Design review of an antibody Fv against a Paracoccus sphaerophysae protein

The target is a haemolysin-type calcium binding-related domain-containing protein from Paracoccus sphaerophysae, or possibly one domain of it.

Target sequence: MSGGYGRDQFIFDGGRDMIRDFDAAQCELIRINVDGFDSYDDVMAVATQQGDDAVFTLGQWKVLTLDNVKLSELSADHFFFA

Starting Fv: VH: QVQLQESGPGLVAPSQSLSITCTVSGFSLSSRAINWVRQPPGKGLEWLGMIVTEDLIFYNSALKSRLSISKDNSKSQVFLKMNSLHTDDTARYYCARIRGFPLDYWGQGTTLTVSS VL: DIVLTQSPASLSASVGETVTITCRASGNIDIFLAWYQQKQGKSPQLLVYSASTLADGVPSRFSGSGSGTQYSLKINSLQPEDFGSYYCQHKESIPLTFGGGTKLEIK

This is the structural model for those sequences.
Amino acid sequence: MSGGYGRDQFIFDGGRDMIRDFDAAQCELIRINVDGFDSYDDVMAVATQQGDDAVFTLGQWKVLTLDNVKLSELSADHFFFA
Amino acid sequence: QVQLQESGPGLVAPSQSLSITCTVSGFSLSSRAINWVRQPPGKGLEWLGMIVTEDLIFYNSALKSRLSISKDNSKSQVFLKMNSLHTDDTARYYCARIRGFPLDYWGQGTTLTVSS
Amino acid sequence: DIVLTQSPASLSASVGETVTITCRASGNIDIFLAWYQQKQGKSPQLLVYSASTLADGVPSRFSGSGSGTQYSLKINSLQPEDFGSYYCQHKESIPLTFGGGTKLEIK
Repeated sequence: MSGGYGRDQFIFDGGRDMIRDFDAAQCELIRINVDGFDSYDDVMAVATQQGDDAVFTLGQWKVLTLDNVKLSELSADHFFFA
Repeated sequence: QVQLQESGPGLVAPSQSLSITCTVSGFSLSSRAINWVRQPPGKGLEWLGMIVTEDLIFYNSALKSRLSISKDNSKSQVFLKMNSLHTDDTARYYCARIRGFPLDYWGQGTTLTVSS
Repeated sequence: DIVLTQSPASLSASVGETVTITCRASGNIDIFLAWYQQKQGKSPQLLVYSASTLADGVPSRFSGSGSGTQYSLKINSLQPEDFGSYYCQHKESIPLTFGGGTKLEIK
């Protein structure tokens, strides 16, 4: 999935998704709707830096990739849990 | 307050199996990943694995053929099982909670001695 | 896989001295580095995370620094309770990785 210019909101609830233009500097937001992941610390526990991409393995069939994002660019302000 | 406490058999013969229980309090086990770490006498720390959900478990690849991690959220317990023990498995075994990146709370550890 | 190399492996120092322990990563780990203190017979305790952020309750004489592949833990004005082993730890991926440790002994 891709966002446009400006501040975007992305929703992840499963599958193998890639966000190609996530912009941490614009404080864009990812809504995480996956059982067992209720906080920023939960998602960062399963976070991996794969080259230039941030990859979150929330389950075997629940993998989120942020294209060209360093994990160090992310904070709790980029995630919403519902 | 967050607490973790390990309990295990203490002394086990080679080729037998290890079962260690980590009991947690002060947080919900359903919302926090738990790691297992061991430390042989006089040596450094070795990560064994992490359980995130009942179905999402990560293992140290060198040991995964012998390891099984599971949990019971309703009992606030995490279980480490290791088969085919060798004397090299003699170590202090810890459970620890991850907070994003660091392991912020550790149990006191329980010592396993593998000896004939 | 990232390898963490700590140096020195052991260090003797007197109360009141300042010491620095280093941790070198085999590849860039940004600032995803933590330091732990382990006193004899005790479990490790978190000292520093994100390279330079002190954990709650840690005295200000401890400080972490570094970025990329080079990281340091500095202990100003050593106290008797500071002697023990220190471990760096990295997690930018799964699995977690520990350094080999540094034993700090009283001289």

The site centres on a largely helical stretch from D41 to V46 and the strand that continues to Q49. It also takes in G36 and F37, T57 to Q60, and K70 to S72. Target residues carry no prefix, while H: and L: mark the binder's heavy and light chains, each numbered sequentially.

At the start, H:V52, H:L56 and H:F58 together cover F37, V46, L58 and G59, while the light chain meets A45, V46, A47, Q49, L71 and S72. All structures and outcomes here are computed, and none has been measured. Each trial is compared with the baseline, the best design so far.

1. H:A33F replaces a CDR-H1 alanine that has no steady target contact. Applied to this binder, it is predicted to benefit binding, and it enters the baseline. The ring rests against F37, D42 and A45, and L:F32 gains contact with M44. The larger side chain probably fills space that alanine leaves empty.

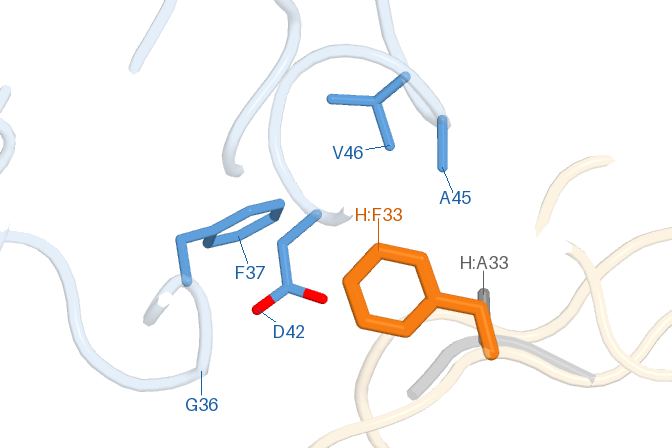
H:A33F with the old side chain gray, the new one orange, and target residues G36, F37, D42, A45 and V46 blue. Throughout, dashed lines are the polar contacts of just the one model drawn; the discussion ignores those that don't recur across predictions.

2. H:F33K replaces that ring, and L:E92D shortens a CDR-L3 glutamate that lies against Q49 and shares a backbone hydrogen bond with it. Against the baseline, the pair is predicted to leave a far poorer binder and is dropped. No reliable pose emerges, and the two effects cannot be separated here.

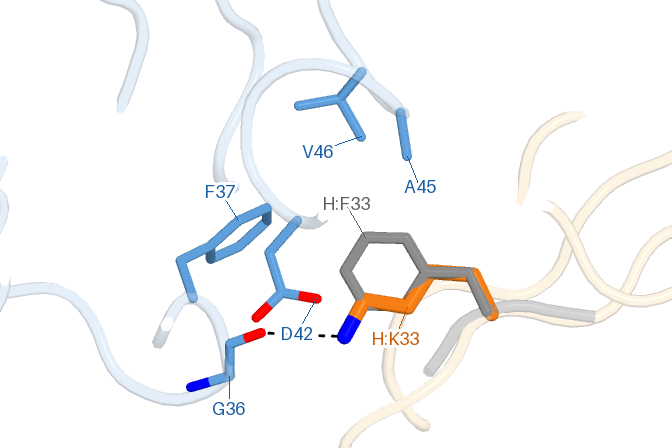
H:F33K beside F37, D42 and A45.

3. L:K91L replaces a CDR-L3 lysine that contacts A45 and hydrogen-bonds to its backbone. This variant is predicted to bind far more weakly, so lysine stays. Its placement is uncertain, but leucine's inability to donate a side-chain hydrogen bond is a likely cause.

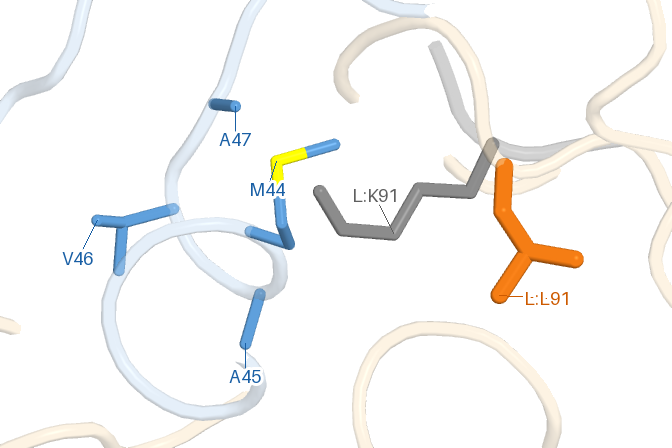
L:K91L laid onto the earlier pose, with M44, A45, V46 and A47.

4. H:F33K alone replaces the ring lying on F37, D42 and A45. If it is introduced, the predicted verdict is severe impairment, and the baseline stands. No dependable complex is modelled. Any attraction to D42 apparently fails to repay the lost nonpolar packing.

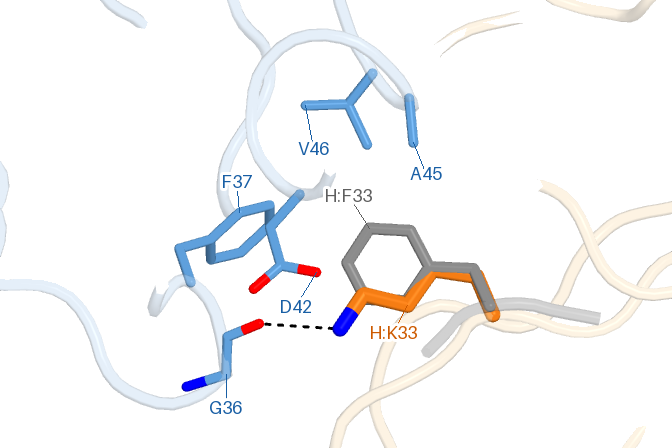
H:F33K with G36, F37, D42, A45 and V46.

5. H:L56S replaces a CDR-H2 leucine resting on L58 and G59. The replacement is predicted to be detrimental and is not kept. Serine only grazes T57, L58 and G59, suggesting that this patch needs more nonpolar bulk.

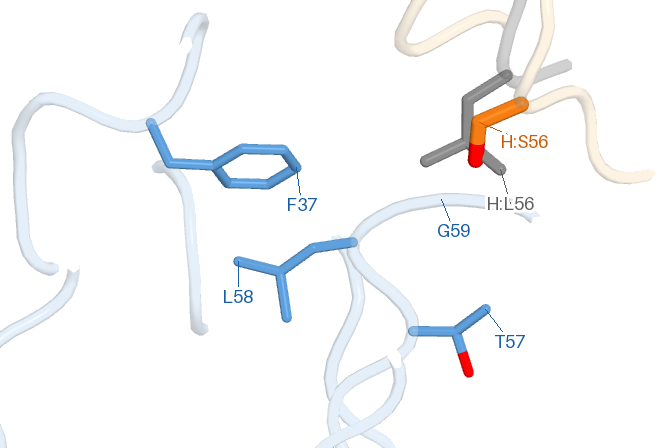
H:L56S with F37, T57, L58 and G59.

6. H:F33H changes the ring on F37, D42 and A45, while L:F32W enlarges the CDR-L1 ring on M44, L71 and S72. They are predicted to leave a much poorer binder, so both phenylalanines stay. There is no trustworthy pose. Histidine's polarity, tryptophan's size or both could be responsible.

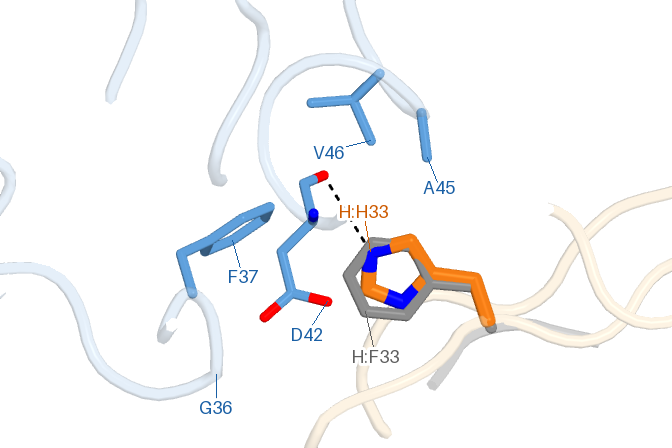
H:F33H beside F37, D42 and A45.

7. H:S30Y replaces a CDR-H1 serine with no stable contact, and L:K91F replaces the lysine bonded to A45. This binder is expected to bind far more weakly and is set aside. Its pose is unresolved. Losing the lysine's hydrogen bond could suffice, as trial 3 suggests, though tyrosine's share is unknown.

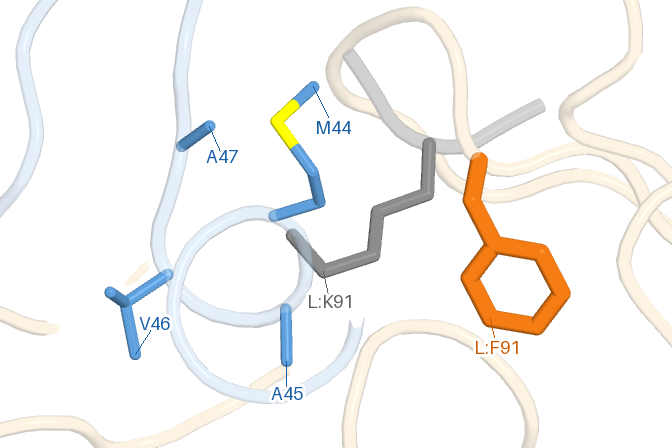
L:K91F with M44, A45, V46 and A47.

8. H:S30P, H:L56D and L:F32Y replace, respectively, the uninvolved serine, the leucine on L58 and G59, and the ring on M44, L71 and S72. If all are introduced, heavy impairment is predicted, so none is kept. No clear binding mode appears. Placing a charge against L58 is one plausible cost among several.

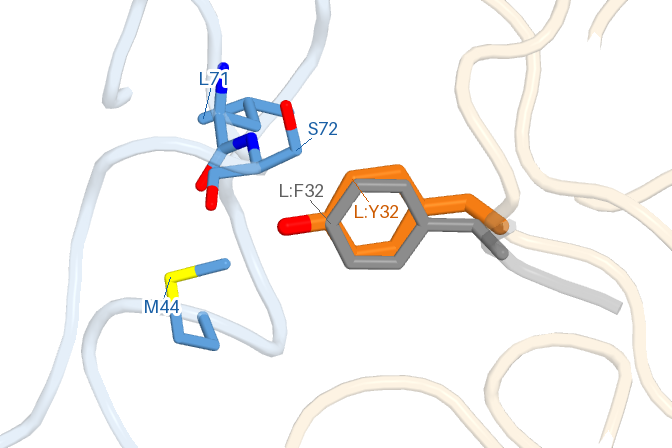
L:F32Y with M44, L71 and S72.

9. H:L56H alters the contact with L58 and G59, H:I98Y a CDR-H3 contact with A45, and L:E92Q the partner of Q49. Together they are predicted to be highly detrimental, and the baseline holds. Without a reliable pose, crowding at A45 and added polarity near L58 remain conjectures.

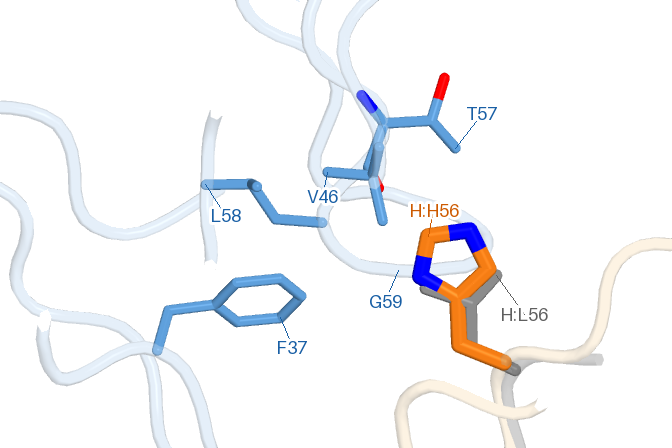
H:L56H laid onto the earlier pose, with F37, V46, T57, L58 and G59.

10. H:S30Q lengthens the serine that lacks a steady contact. It is predicted to leave the binder essentially unchanged, so serine stays. Glutamine merely brushes G36, probably too lightly to matter.

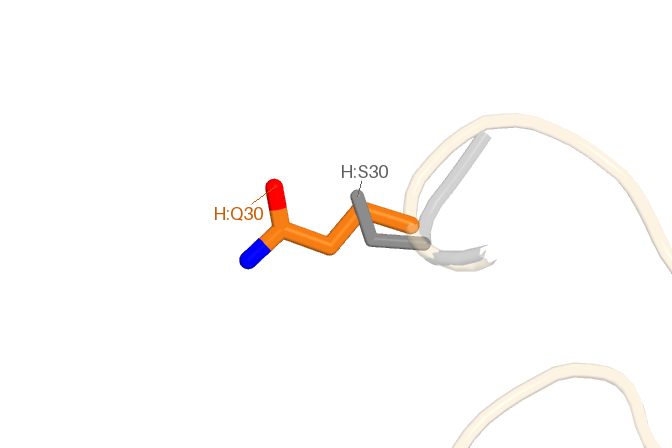
H:S30Q, with no target residue near enough to draw.

11. H:F58Y adds a hydroxyl to a CDR-H2 ring on T57, and L:D30R reverses the charge of a CDR-L1 aspartate hydrogen-bonded to S72. Predicted binding is far weaker, and both are discarded. The variant cannot be placed reliably. Losing the S72 bond is a plausible cause, but the hydroxyl may also contribute.

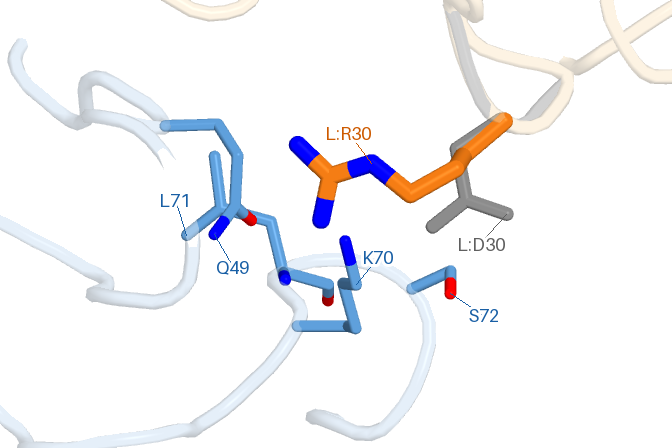
L:D30R laid onto the earlier pose, with Q49, K70, L71 and S72.

12. H:S31F replaces a serine grazing D42, H:F33M the ring on F37, D42 and A45, and L:E92N the glutamate at Q49. With all three, the predicted verdict is impairment, and the baseline stays. H:F31 skims D38 and D42, and H:M33 keeps the ring's partners. L:N92 retains the backbone bond but loses its packing against Q49, and H:R99 loses its packing against D41. These losses may explain the decline, though no single replacement can be blamed.

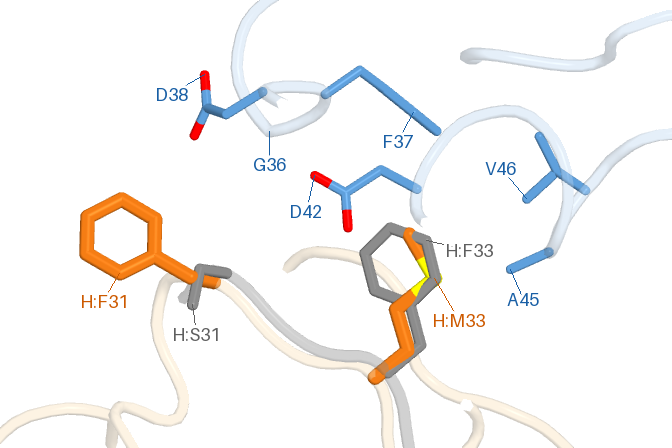
H:F33M and H:S31F with F37, D38, D42 and A45.

13. H:F33N puts a small amide in place of the ring on F37, D42 and A45. It is predicted to be very detrimental and is dropped. No convincing pose results, which again suggests that this position favors nonpolar bulk.

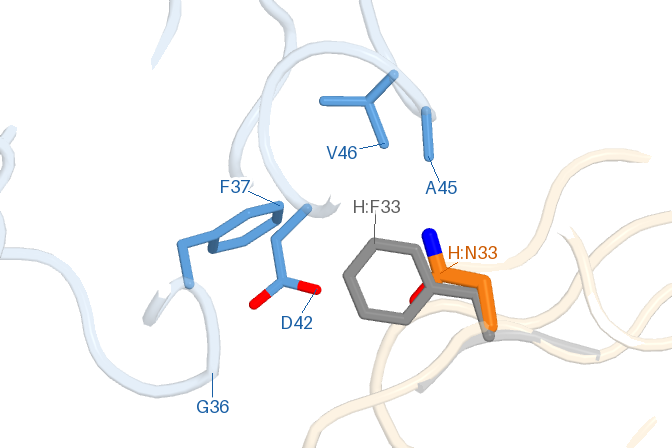
H:F33N laid onto the earlier pose, with F37, D42 and A45.

14. L:E92L replaces the glutamate that lies against Q49 and bonds to its backbone. It is predicted to leave a better binder and joins the baseline. Leucine keeps both interactions, so the contacts alone do not explain the gain. An uncharged side chain may cost less to shield from water.

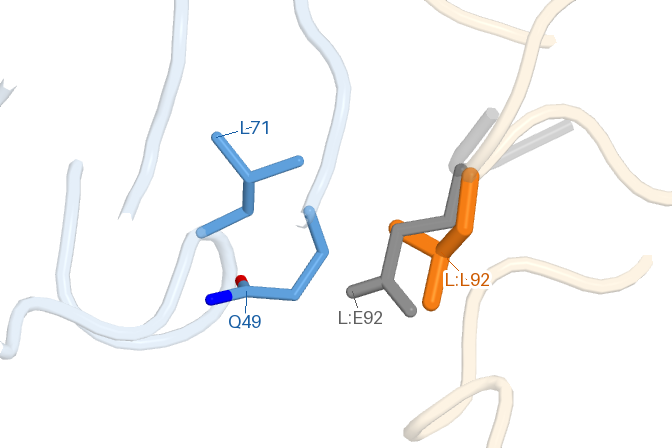
L:E92L with Q49 and L71.

15. L:I29V and L:I31Y change CDR-L1 residues without steady contacts, while L:I94L changes a CDR-L3 residue now resting on T48. This binder is predicted to bind more strongly, and all three carry forward. L:V29 and L:Y31 still make no lasting contact, and L:L94 only grazes T48, leaving the gain unexplained.

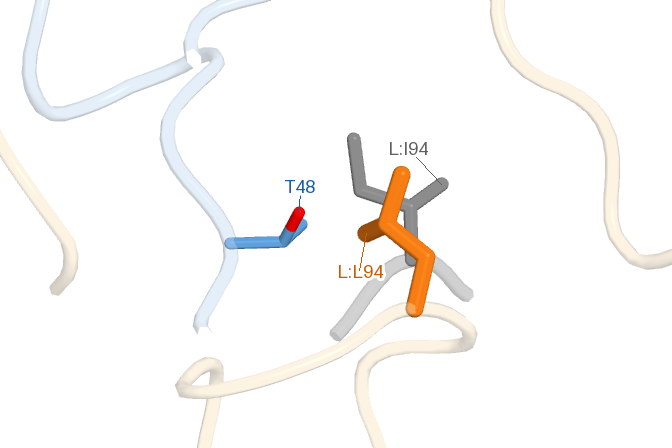
L:I94L beside T48.

16. H:F101T in CDR-H3 and L:P95E in CDR-L3 replace residues with no steady hold on the target. If both are introduced, improvement is predicted, and they enter the baseline. H:T101 brushes M44, L:E95 makes no stable contact, and L:L94 settles against V46. Meanwhile H:L56 loses contact with T57, H:F58 loses V46, and H:G100 loses a backbone hydrogen bond with A45. The loops may be reseating, but neither replacement can be credited alone.

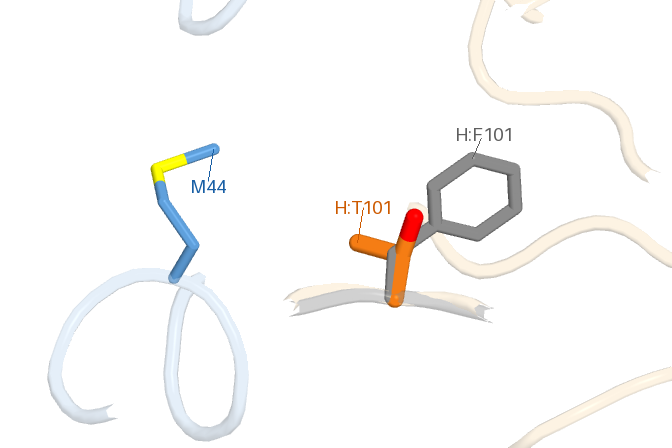
H:F101T beside M44.

17. L:K91I replaces the lysine hydrogen-bonded to the backbone of A45. It is predicted to be severely detrimental, so lysine remains. No credible pose is found. Like leucine and phenylalanine, isoleucine lacks a side-chain donor, the likely common problem.

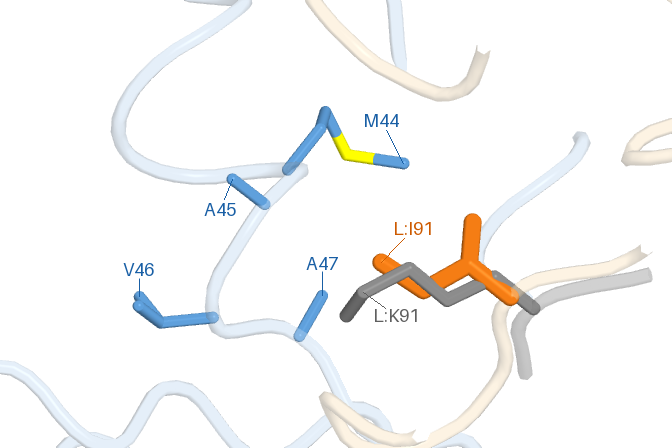
L:K91I laid onto the earlier pose, with M44, A45, V46 and A47.

The best design is the baseline from trial 16, carrying H:A33F, H:F101T, L:I29V, L:I31Y, L:E92L, L:I94L and L:P95E. Its interface is confidently modelled, and it is predicted to bind far better than the start.

Final Fv: VH: QVQLQESGPGLVAPSQSLSITCTVSGFSLSSRFINWVRQPPGKGLEWLGMIVTEDLIFYNSALKSRLSISKDNSKSQVFLKMNSLHTDDTARYYCARIRGTPLDYWGQGTTLTVSS VL: DIVLTQSPASLSASVGETVTITCRASGNVDYFLAWYQQKQGKSPQLLVYSASTLADGVPSRFSGSGSGTQYSLKINSLQPEDFGSYYCQHKLSLELTFGGGTKLEIK

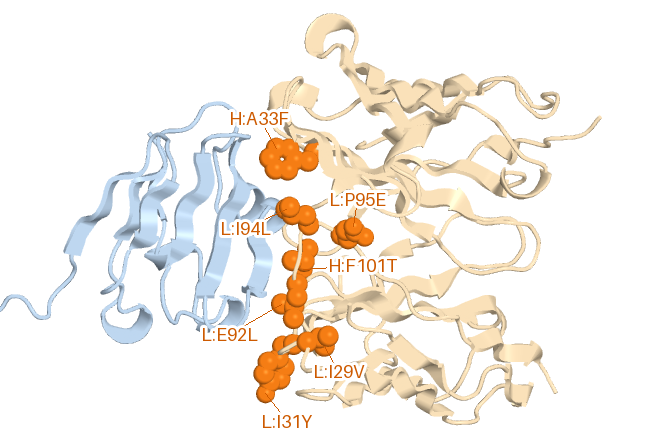
The final complex, with the target pale blue, the binder pale orange and side chains that differ from the start as orange spheres.

The predictions favor a largely nonpolar interface held by a few hydrogen bonds. The clearest preferences are phenylalanine at H:33 against F37, D42 and A45, and lysine at L:91 to bond with the backbone of A45. Leucine is favored over serine at H:56, on L58 and G59, and over glutamate at L:92, whose backbone pairs with Q49.

Around these, L:F32 covers M44, L71 and S72, L:D30 bonds to S72, H:F58 meets T57, H:I98 meets A45, and L:L94 lies on V46 and T57. They change only in combinations, so their individual needs are less certain. H:V52 on F37 and H:R99 on D41 are untested.

The predictions argue against lysine or asparagine at H:33, hydrophobic residues at L:91 and a small polar residue at H:56. More tentatively, they discourage enlarging L:F32 or reversing the charge of L:D30.